# Tuning an antibody against a clostridial ASCH domain

The target is an ASCH domain-containing protein from Clostridia, and the sequence may be just one domain of it.

Target sequence: MKAITLYEPWATLVAMGEKKIETRSWATSYRGPLAIHAAASMPKWVRELCPKFAKILKIKDYNGSWLYYLEHGTGPFGKVVATCDLVACLPIRTKDELNEMAYADMGENWYVIDGNEYHFGDYTPGRYAWILKNIKPLPEPIPAKGMQRIWNWNNERMCKG

Starting antibody Fv: VH: QVQLVQSGAEVKKPGASVKVSCKASGYTSTANNIHWVRQAPGQRLEWMGWILSHFDEDKYSQKFQGRVTITRDTSASTAYMELSSLRSEDTAVYYCAGPLNFGSPDDKDEYWGQGTLVTVSS VL: DIQMTQSPSTLSASVGDRVTITCRASQSIDNYLAWYQQKPGKAPKLLIYDASNLESGVPSRFSGSGSGTEFTLTISSLQPDDFATYYCQQLDELPLTFGQGTKVEIK

Co-folded model of the target and the binder:
């Protein structure tokens, strides 16, 4: 199965269904099953952003939340957290910062990015929106060594079926 | 292709302020997630601060003790760095760099401005 | 602040030489280290991110290794275009501090 690596908290945001679009500076022709891998480590300056994510998610009890634990070094680091389907890769054309919206090119129509999704990616025009569907969190995150870009994840438990 | 184009060289007296601009071009995008770095003659690169517009987050090196302000104008795709109460040791080339990518460890496109020489002399 | 110390400060080498530059952090920064190349009058150019990942368009003769507090940049076979000053930067904790630089000069 193909996989990509994200820093926390973005990997867990995908697993929770809060983030359904991954943004990259590069496009891919790959479509199909995609594993979401959480990076092995997380810079301290990113950990310090966890309260901002909690504010976006409107979490009432921050100290009891997964973001609090993540800020303090507890999370699914170096593990696959979800599987999904990569269904589209769309060039981002416009970012409207006043209204917190972005627009990706679907040809005759626009793919509109708004709400919390706008805050969970880099929608700078010229980048690409990778549209994720059928997101399934793993009941138990699976340790894996991440690699650059799209990489091959060999899960023997998935192969025995 | 993204280019970061900075304003021209400036000569200032001690106690004055300078405002350096950094315009992103090649996209309709904004000067989001820009950080500023300076280099005094013959010295190391020194991180000054950044603006992370997605999180309404601006952070500065304590060395500048409230003398630096980093702002942006999204309608003009321009970031600004203003340094006040200039001293002779603030003589340096000032660079903008970005966009700072987040969320992915392997998505590290980075562009630097050409640099702006600021000379502070009495 | 995290102090970044490079060695050597200056290095003389010939085309074809293997060049190794080291960078030491005053505390663990995991793998959050970048390497830059700077030529006189030019902005820095990113070579390596996250200690070992080669930036797009950078020749494969450049490589990075290390984690924690000890890092190296290696140029496997020095080319004429590689005579420059090299800097490391930690990206774990604000302020995002740089090393003092290593000037690679023609022998």
């Amino acid at each position: 199965m193909k996989a990509i690596t994200l820093y926390e908290p973005w990997a867990t945001l995908v697993a929770m269904g809060e983030k359904k679009i991954e943004t990259r500076s590069w496009a891919t022709s790959y479509r199909g099953p995609l594993a979401i891998h959480a990076a092995a480590s997380m810079p301290k300056w990113v950990r310090e952003l966890c309260p901002k994510f909690a504010k976006i998610l409107k979490i009432k009890d921050y100290n009891g939340s997964w973001l609090y634990y993540l800020e303090h070094g507890t999370g699914p680091f170096g593990k696959v957290v979800a599987t999904c389907d990569l269904v589209a890769c769309l060039p981002i054309r416009t970012k409207d910062e006043l209204n917190e919206m972005a627009y990706a090119d679907m040809g005759e129509n626009w793919y509109v990015i708004d709400g919390n999704e706008y805050h969970f990616g880099d929608y700078t025009p010229g980048r690409y929106a990778w549209i994720l569907k059928n997101i399934k969190p793993l009941p138990e995150p699976i340790p894996a060594k991440g690699m650059q870009r799209i990489w091959n994840w060999n899960n023997e438990r998935m192969c025995k079926g | 292709q993204v280019q970061l184009v900075q304003s021209g060289a400036e000569v200032k007296k001690p106690g004055a302020s300078v405002k350096v601009s950094c315009k992103a071009s090649g996209y309709t995008s904004t000067a989001n997630n820009i950080h500023w770095v300076r280099q005094a003659p013959g010295q190391r690169l020194e991180w000054m601060g950044w603006i992370l517009s997605h999180f309404d987050e601006d952070k500065y090196s304590q060395k500048f003790q409230g003398r630096v302000t980093i702002t942006r104008d999204t309608s003009a795709s321009t970031a600004y760095m203003e340094l006040s109460s200039l001293r002779s040791e603030d003589t340096a080339v000032y660079y903008c760099a970005g966009p700072l990518n987040f969320g992915s460890p392997d998505d590290k496109d980075e562009y630097w401005g050409q640099g702006t020489l600021v000379t502070v002399s009495s | 602040d995290i102090q970044m110390t490079q060695s050597p400060s200056t290095l003389s080498a010939s085309v074809g030489d293997r060049v190794t530059i080291t960078c030491r952090a005053s505390q663990s920064i995991d793998n959050y280290l970048a390497w830059y190349q700077q030529k006189p009058g030019k902005a820095p150019k990113l070579l390596i991110y996250d200690a070992s990942n080669l930036e797009s368009g950078v020749p494969s003769r450049f490589s990075g290794s290390g984690s924690g507090t000890e890092f190296t940049l290696t140029i496997s076979s020095l080319q004429p275009d590689d005579f420059a000053t090299y800097y490391c930067q930690q990206l774990d904790e604000l302020p995002l501090t740089f090393g003092q630089g290593t000037k690679v000069e023609i022998k």

The site includes a helical face bearing Lys44, Trp45, Glu48, Leu49, Lys52 and Phe53. It also takes in Tyr7 and Trp10, the basic residues Arg24, Arg127 and Arg149, and the loop around Gly121.

All structures and outcomes here are computed, not measured. Antibody residues are marked heavy or light, and all others are the target's. Numbering is sequential along each chain. Each candidate is built from, and compared with, the current lead, which is initially the starting antibody.

## 1. Is predicted binding lower or higher after heavy Asn32His/Gly103Leu?

Neither; it is essentially the same, so the lead stands. In CDR-H1, heavy His32 rests against Thr124, whereas the asparagine only grazes Lys95 and Glu97. In CDR-H3, heavy Leu103 keeps the glycine's backbone hydrogen bond to Tyr7 and adds packing against Trp10, Gly121 and Asp122. There is evidently room for a side chain here, although the pair brings no net gain.

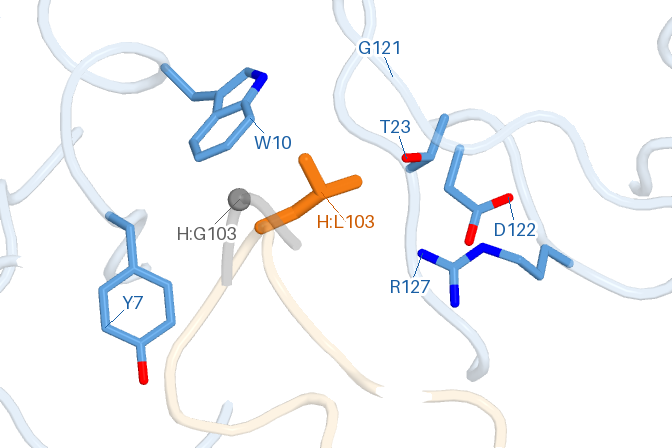
Heavy Gly103Leu near Tyr7, Trp10, Gly121 and Asp122, with the old side chain in gray, the new one in orange and target residues in blue. Here and below, any dashes link polar atoms that lie close in one sampled model; the text follows the consensus of the predictions, so the two can differ.

## 2. Can the heavy Asn32Ser/light Asp30Tyr candidate out-bind the current lead?

No, the prediction is a tie, and the lead is unchanged. Heavy Ser32 trades faint contact with Lys95 and Glu97 for faint contact with Asp122 and Thr124. Light position 30, in CDR-L1, has no lasting partner as either aspartate or tyrosine. Both positions seem peripheral in this design.

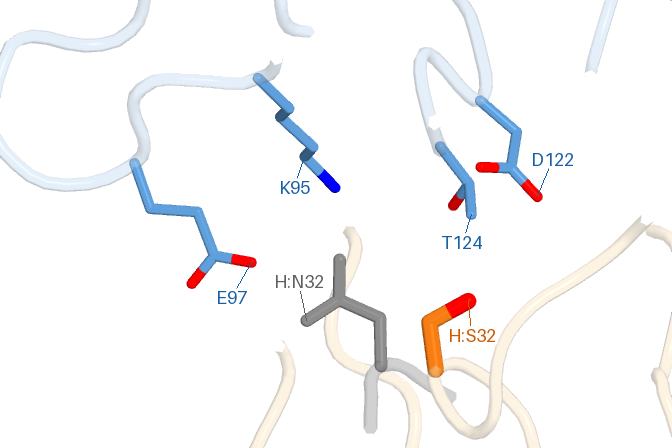
Heavy Asn32Ser with Lys95, Glu97, Asp122 and Thr124.

## 3. Would you keep or drop heavy Thr30Ser/light Tyr49Phe?

Either way; predicted binding doesn't shift, and the lead stays. Heavy position 30 skims Glu97 before and after, with the serine also brushing Thr124. In the framework, light Phe49 lacks the tyrosine's hydroxyl and loses the hydrogen bond to Gln148. That bond appears dispensable, perhaps because water can replace it.

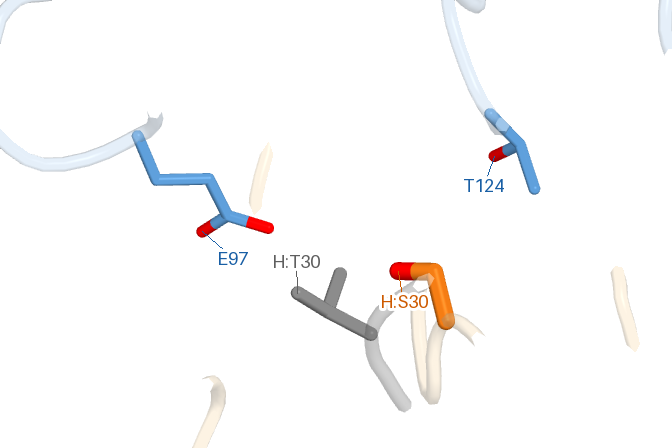
Heavy Thr30Ser with Glu97 and Thr124.

## 4. Does heavy Phe102Lys/light Asp30Glu give better predicted affinity than the current lead has?

No, predicted affinity is poorer, and the candidate is discarded. Heavy Phe102 in CDR-H3 nestles against Trp10 and Trp45, but the lysine leaves both and lies against Asp122. Light Glu30 only brushes Arg47. Elsewhere, heavy Asn101 gains contact with Tyr7 and Trp45, and heavy Asp109 loses its hydrogen bond to Ser25. The likeliest cost is replacing a nonpolar partner of the tryptophans with a charged one.

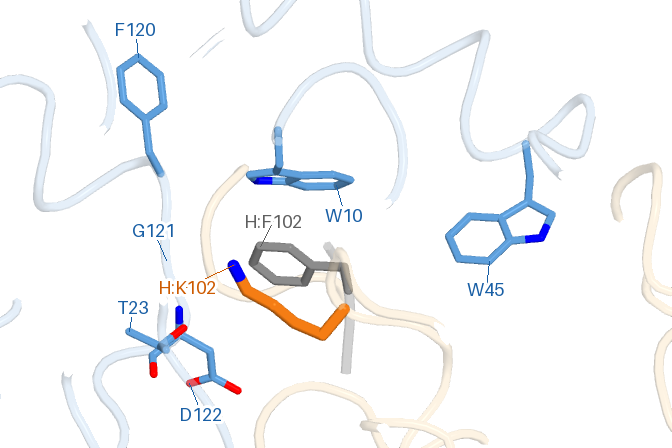
Heavy Phe102Lys with Trp10, Trp45 and Asp122.

## 5. Does heavy Asp109Ala/light Leu94Phe weaken or strengthen modelled binding?

It weakens it, so the lead remains. Heavy Ala109 cannot make the aspartate's hydrogen bond to Ser25. In CDR-L3, light Phe94 lies against Trp45 as the leucine does, while framework residue heavy Thr74 loses contact with Glu97. The missing bond or a poorer fit of the bulkier ring could be responsible; this pair cannot separate them.

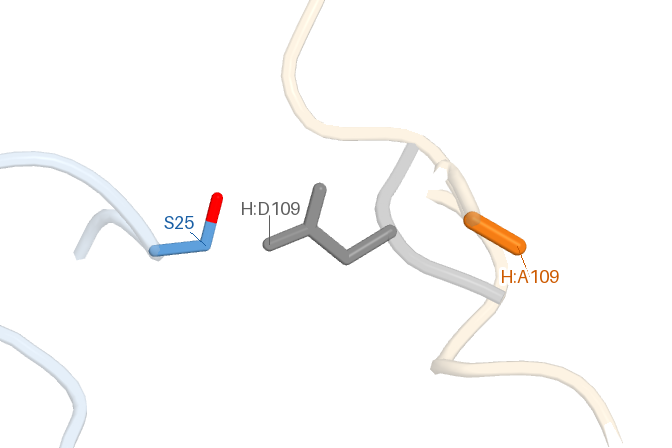
Heavy Asp109Ala with Ser25.

## 6. Is predicted binding lower or higher after heavy Phe102Leu/Asp109Glu?

Neither; it is about level, and the lead carries on. Heavy Leu102 preserves the packing against Trp10 and Trp45. Set beside the lysine result, this suggests the position needs hydrophobic bulk but not necessarily a ring. Heavy Glu109 merely grazes Ser25, so that hydrogen bond does not look essential by itself.

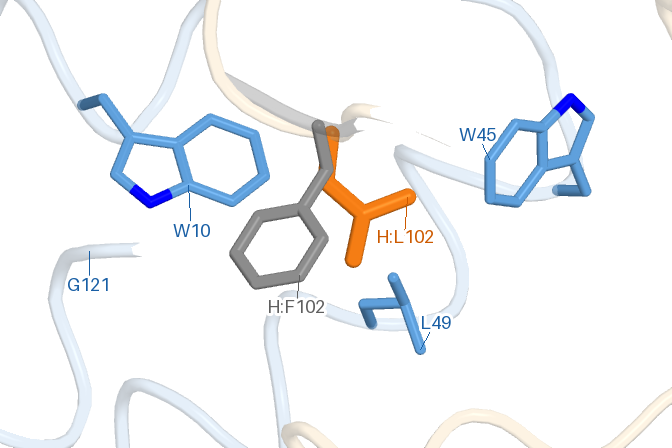
Heavy Phe102Leu with Trp10, Trp45 and Leu49.

## 7. Can the heavy Tyr27Arg/light Asp92Arg candidate out-bind the current lead?

No, it is predicted to fall short and is set aside. Heavy position 27 has only glancing contact with Pro125 in either form. Light Arg92, in CDR-L3, keeps the backbone-to-backbone bonds to Lys44 and Trp45 but loses the aspartate's salt bridge, packing and additional hydrogen bond with Lys44. Heavy Asp109 also lets go of Ser25. Reversing the charge beside a lysine is the probable problem.

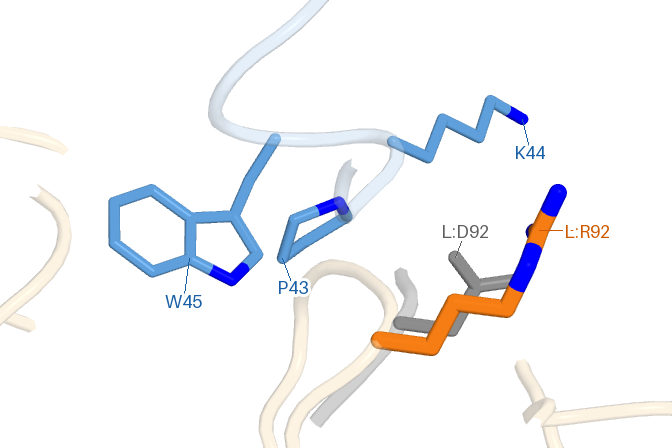
Light Asp92Arg with Pro43, Lys44 and Trp45.

## 8. Would you keep or drop heavy Gly103Met/light Glu93Asp?

Keep it; predicted binding improves, and this becomes the current lead. Heavy Met103 retains the backbone bond to Tyr7 and adds packing against Trp10, Gly121 and Asp122. Light Asp93 still touches Lys44, but gives up the salt bridge and sits near the like-charged Glu48. Light Tyr32 gains contact with Tyr7.

The flexible methionine may fill its space well. However, leucine reaches the same residues in a candidate that only ties, so the contacts do not settle which mutation helps.

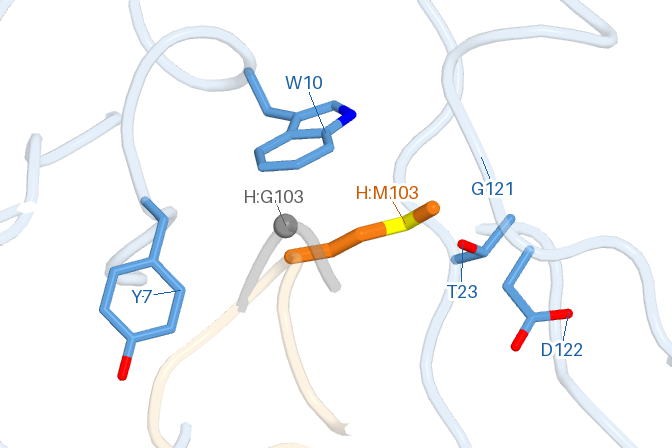
Heavy Gly103Met with Tyr7, Trp10, Gly121 and Asp122.

## 9. Does heavy Phe55Trp/light Leu94Asp give better predicted affinity than the current lead has?

No, the modelled affinity is poorer, and neither mutation is kept. In CDR-H2, heavy Trp55 holds on to Lys52 and Phe53 but exchanges Leu49 for Trp10. Light Asp94 abandons Trp45 and brings negative charge close to Glu48. Heavy Lys59 gains a salt bridge to Glu48, and heavy Thr28 slips off Pro125. Lost packing and repulsion at light 94 plausibly hurt, though the larger heavy-chain ring may contribute.

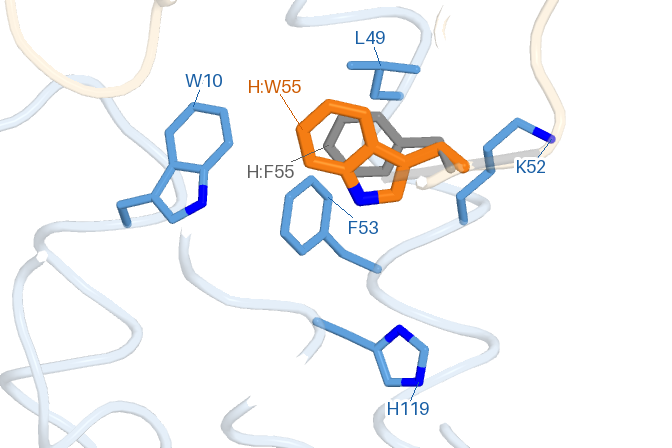
Heavy Phe55Trp with Trp10, Leu49, Lys52 and Phe53.

## 10. Does heavy Asp106Thr/light Leu94Glu weaken or strengthen modelled binding?

It weakens it greatly, and the lead stays. In CDR-H3, heavy Asp106 forms a salt bridge with Arg24, lies against Gln148 and Arg149, and hydrogen-bonds to the Arg149 backbone. Threonine keeps only the Gln148 contact. Light Glu94, like aspartate there, leaves Trp45 and approaches Glu48.

Neighbouring heavy-chain residues pick up Thr5, Trp26 and Ala39 without making up the loss, and heavy Thr28 again leaves Pro125. Disrupting separate parts of the interface together may explain the size of the drop.

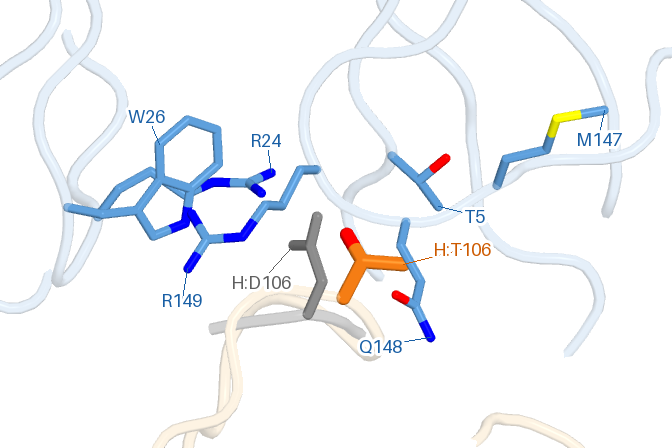
Heavy Asp106Thr with Arg24, Gln148 and Arg149.

## 11. Is predicted binding lower or higher after heavy Ser53Pro/Glu57Phe?

Higher, making this candidate the current lead. Both mutations lie in CDR-H2. Heavy position 53 has no lasting target contact before or after, though proline may stiffen the loop. Heavy Phe57 gives up the glutamate's salt bridge to Lys52 and settles against Glu48 and Leu49.

Around them, heavy Phe55 reaches Ile56, the heavy Asp56 backbone bonds to Lys52, and heavy Lys59 pairs with Glu48. Heavy-chain contacts with Gly121, Thr124 and Pro125 are lost. Covering the helix may be worth more than the old charge pair, but neither mutation is tested alone.

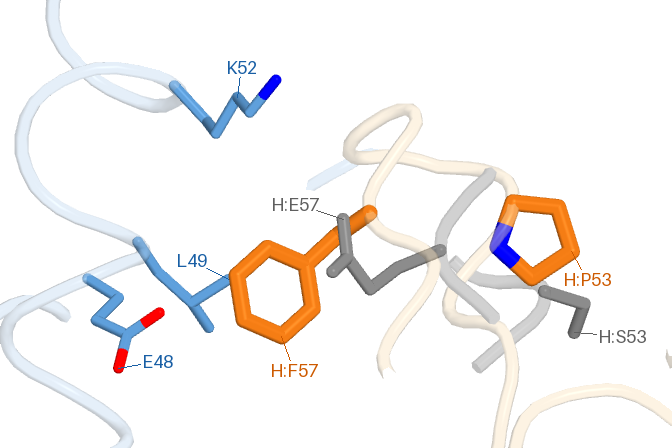
Heavy Glu57Phe and Ser53Pro with Glu48, Leu49 and Lys52.

## 12. Can the heavy Lys59Arg/Ser104Arg candidate out-bind the current lead?

No, it falls short in the prediction and is dropped. Heavy Arg59 preserves the salt bridge to Glu48. In CDR-H3, heavy Ser104 hydrogen-bonds to Glu22 and Arg24. Its replacement gains packing and a salt bridge to Glu22, but brings positive charge near Lys19 and Arg24.

Heavy Met103 loses its backbone bond to Tyr7, and heavy Phe55 shifts from Lys52 and Ile56 toward Trp10. Despite a restored bond from heavy Asp109 to Ser25, crowding and repulsion probably unsettle the fit.

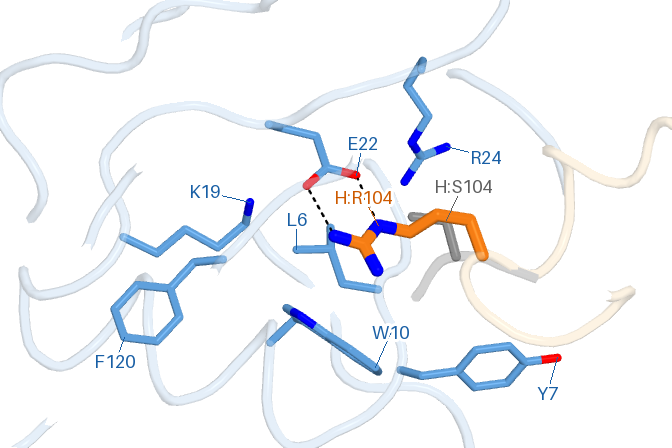
Heavy Ser104Arg with Trp10, Lys19, Glu22 and Arg24.

## 13. Would you keep or drop heavy Asp56Ser/Asp106Glu?

Drop it; predicted binding suffers. Heavy Ser56 keeps the backbone bond to Lys52. Heavy Glu106 retains the Arg24 salt bridge and the packing but, like threonine, misses the Arg149 backbone. Heavy Phe55 loses Lys52 and Ile56, while heavy Phe57 gains Lys52 and heavy Asp107 packs against Ser25. Aspartate's shorter reach may matter at heavy 106, although the CDR-H2 changes could also be to blame.

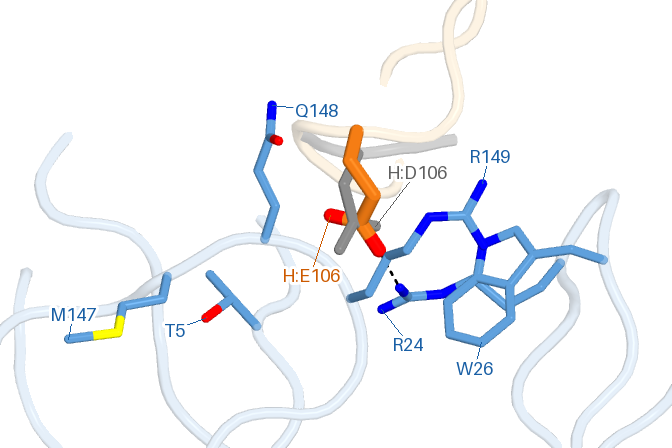
Heavy Asp106Glu with Arg24, Gln148 and Arg149.

## 14. Does light Tyr32Phe/Leu96Phe give better predicted affinity than the current lead has?

Yes, predicted affinity is better, and both mutations are kept. In CDR-L1, light Phe32 sheds the tyrosine's hydrogen bonds to Ser41 and Met42 but lies against both, as well as Tyr7 and Pro43. In CDR-L3, light Phe96 packs against Trp45, which the leucine hardly reaches. Heavy His54 gains a hydrogen bond to His119, and light Leu91 loses its backbone bond to Trp45. Fuller nonpolar contact may outweigh the lost bonds, though the credit cannot be divided.

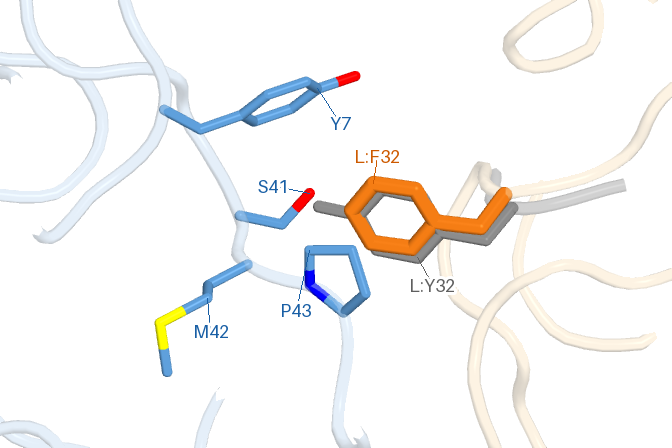
Light Tyr32Phe with Tyr7, Ser41, Met42 and Pro43.

## What does this target want from a binder?

The best design overall is candidate 14, carrying heavy Ser53Pro/Glu57Phe/Gly103Met and light Tyr32Phe/Glu93Asp/Leu96Phe. It is predicted to bind far better than the starting antibody, with a confidently modelled interface.

Final sequences: VH: QVQLVQSGAEVKKPGASVKVSCKASGYTSTANNIHWVRQAPGQRLEWMGWILPHFDFDKYSQKFQGRVTITRDTSASTAYMELSSLRSEDTAVYYCAGPLNFMSPDDKDEYWGQGTLVTVSS VL: DIQMTQSPSTLSASVGDRVTITCRASQSIDNFLAWYQQKPGKAPKLLIYDASNLESGVPSRFSGSGSGTEFTLTISSLQPDDFATYYCQQLDDLPFTFGQGTKVEIK

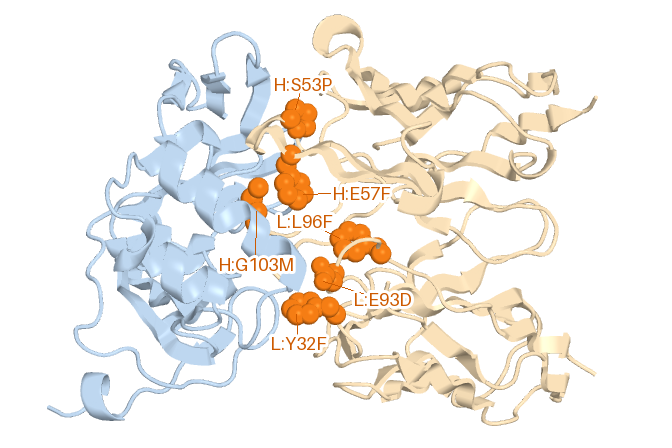
The whole final complex, with the target in pale blue, the antibody in pale orange and side chains that differ from the start as orange spheres.

The predictions favor nonpolar cover over Trp10, Trp45 and the helical face. That means phenylalanine or leucine at heavy 102, methionine at heavy 103, phenylalanine at heavy 55 and 57 and light 96, and leucine at light 94. Light Phe32 covers Tyr7 and the loop leading to the helix.

They also favor acids facing the basic residues: light Asp92 at Lys44, heavy Asp106 at Arg24 and the Arg149 backbone, and heavy Asp107 at Arg24 and Arg127. Small, polar heavy Ser104 suits the space by Glu22 and Arg24. Heavy 30 and 32 and light 49 appear tolerant.

Because the mutations come in pairs, each preference is an inference. On that basis, the predictions argue against lysine at heavy 102, acids at light 94 beside Glu48, arginine at light 92 or heavy 104, and even a conservative replacement of heavy Asp106.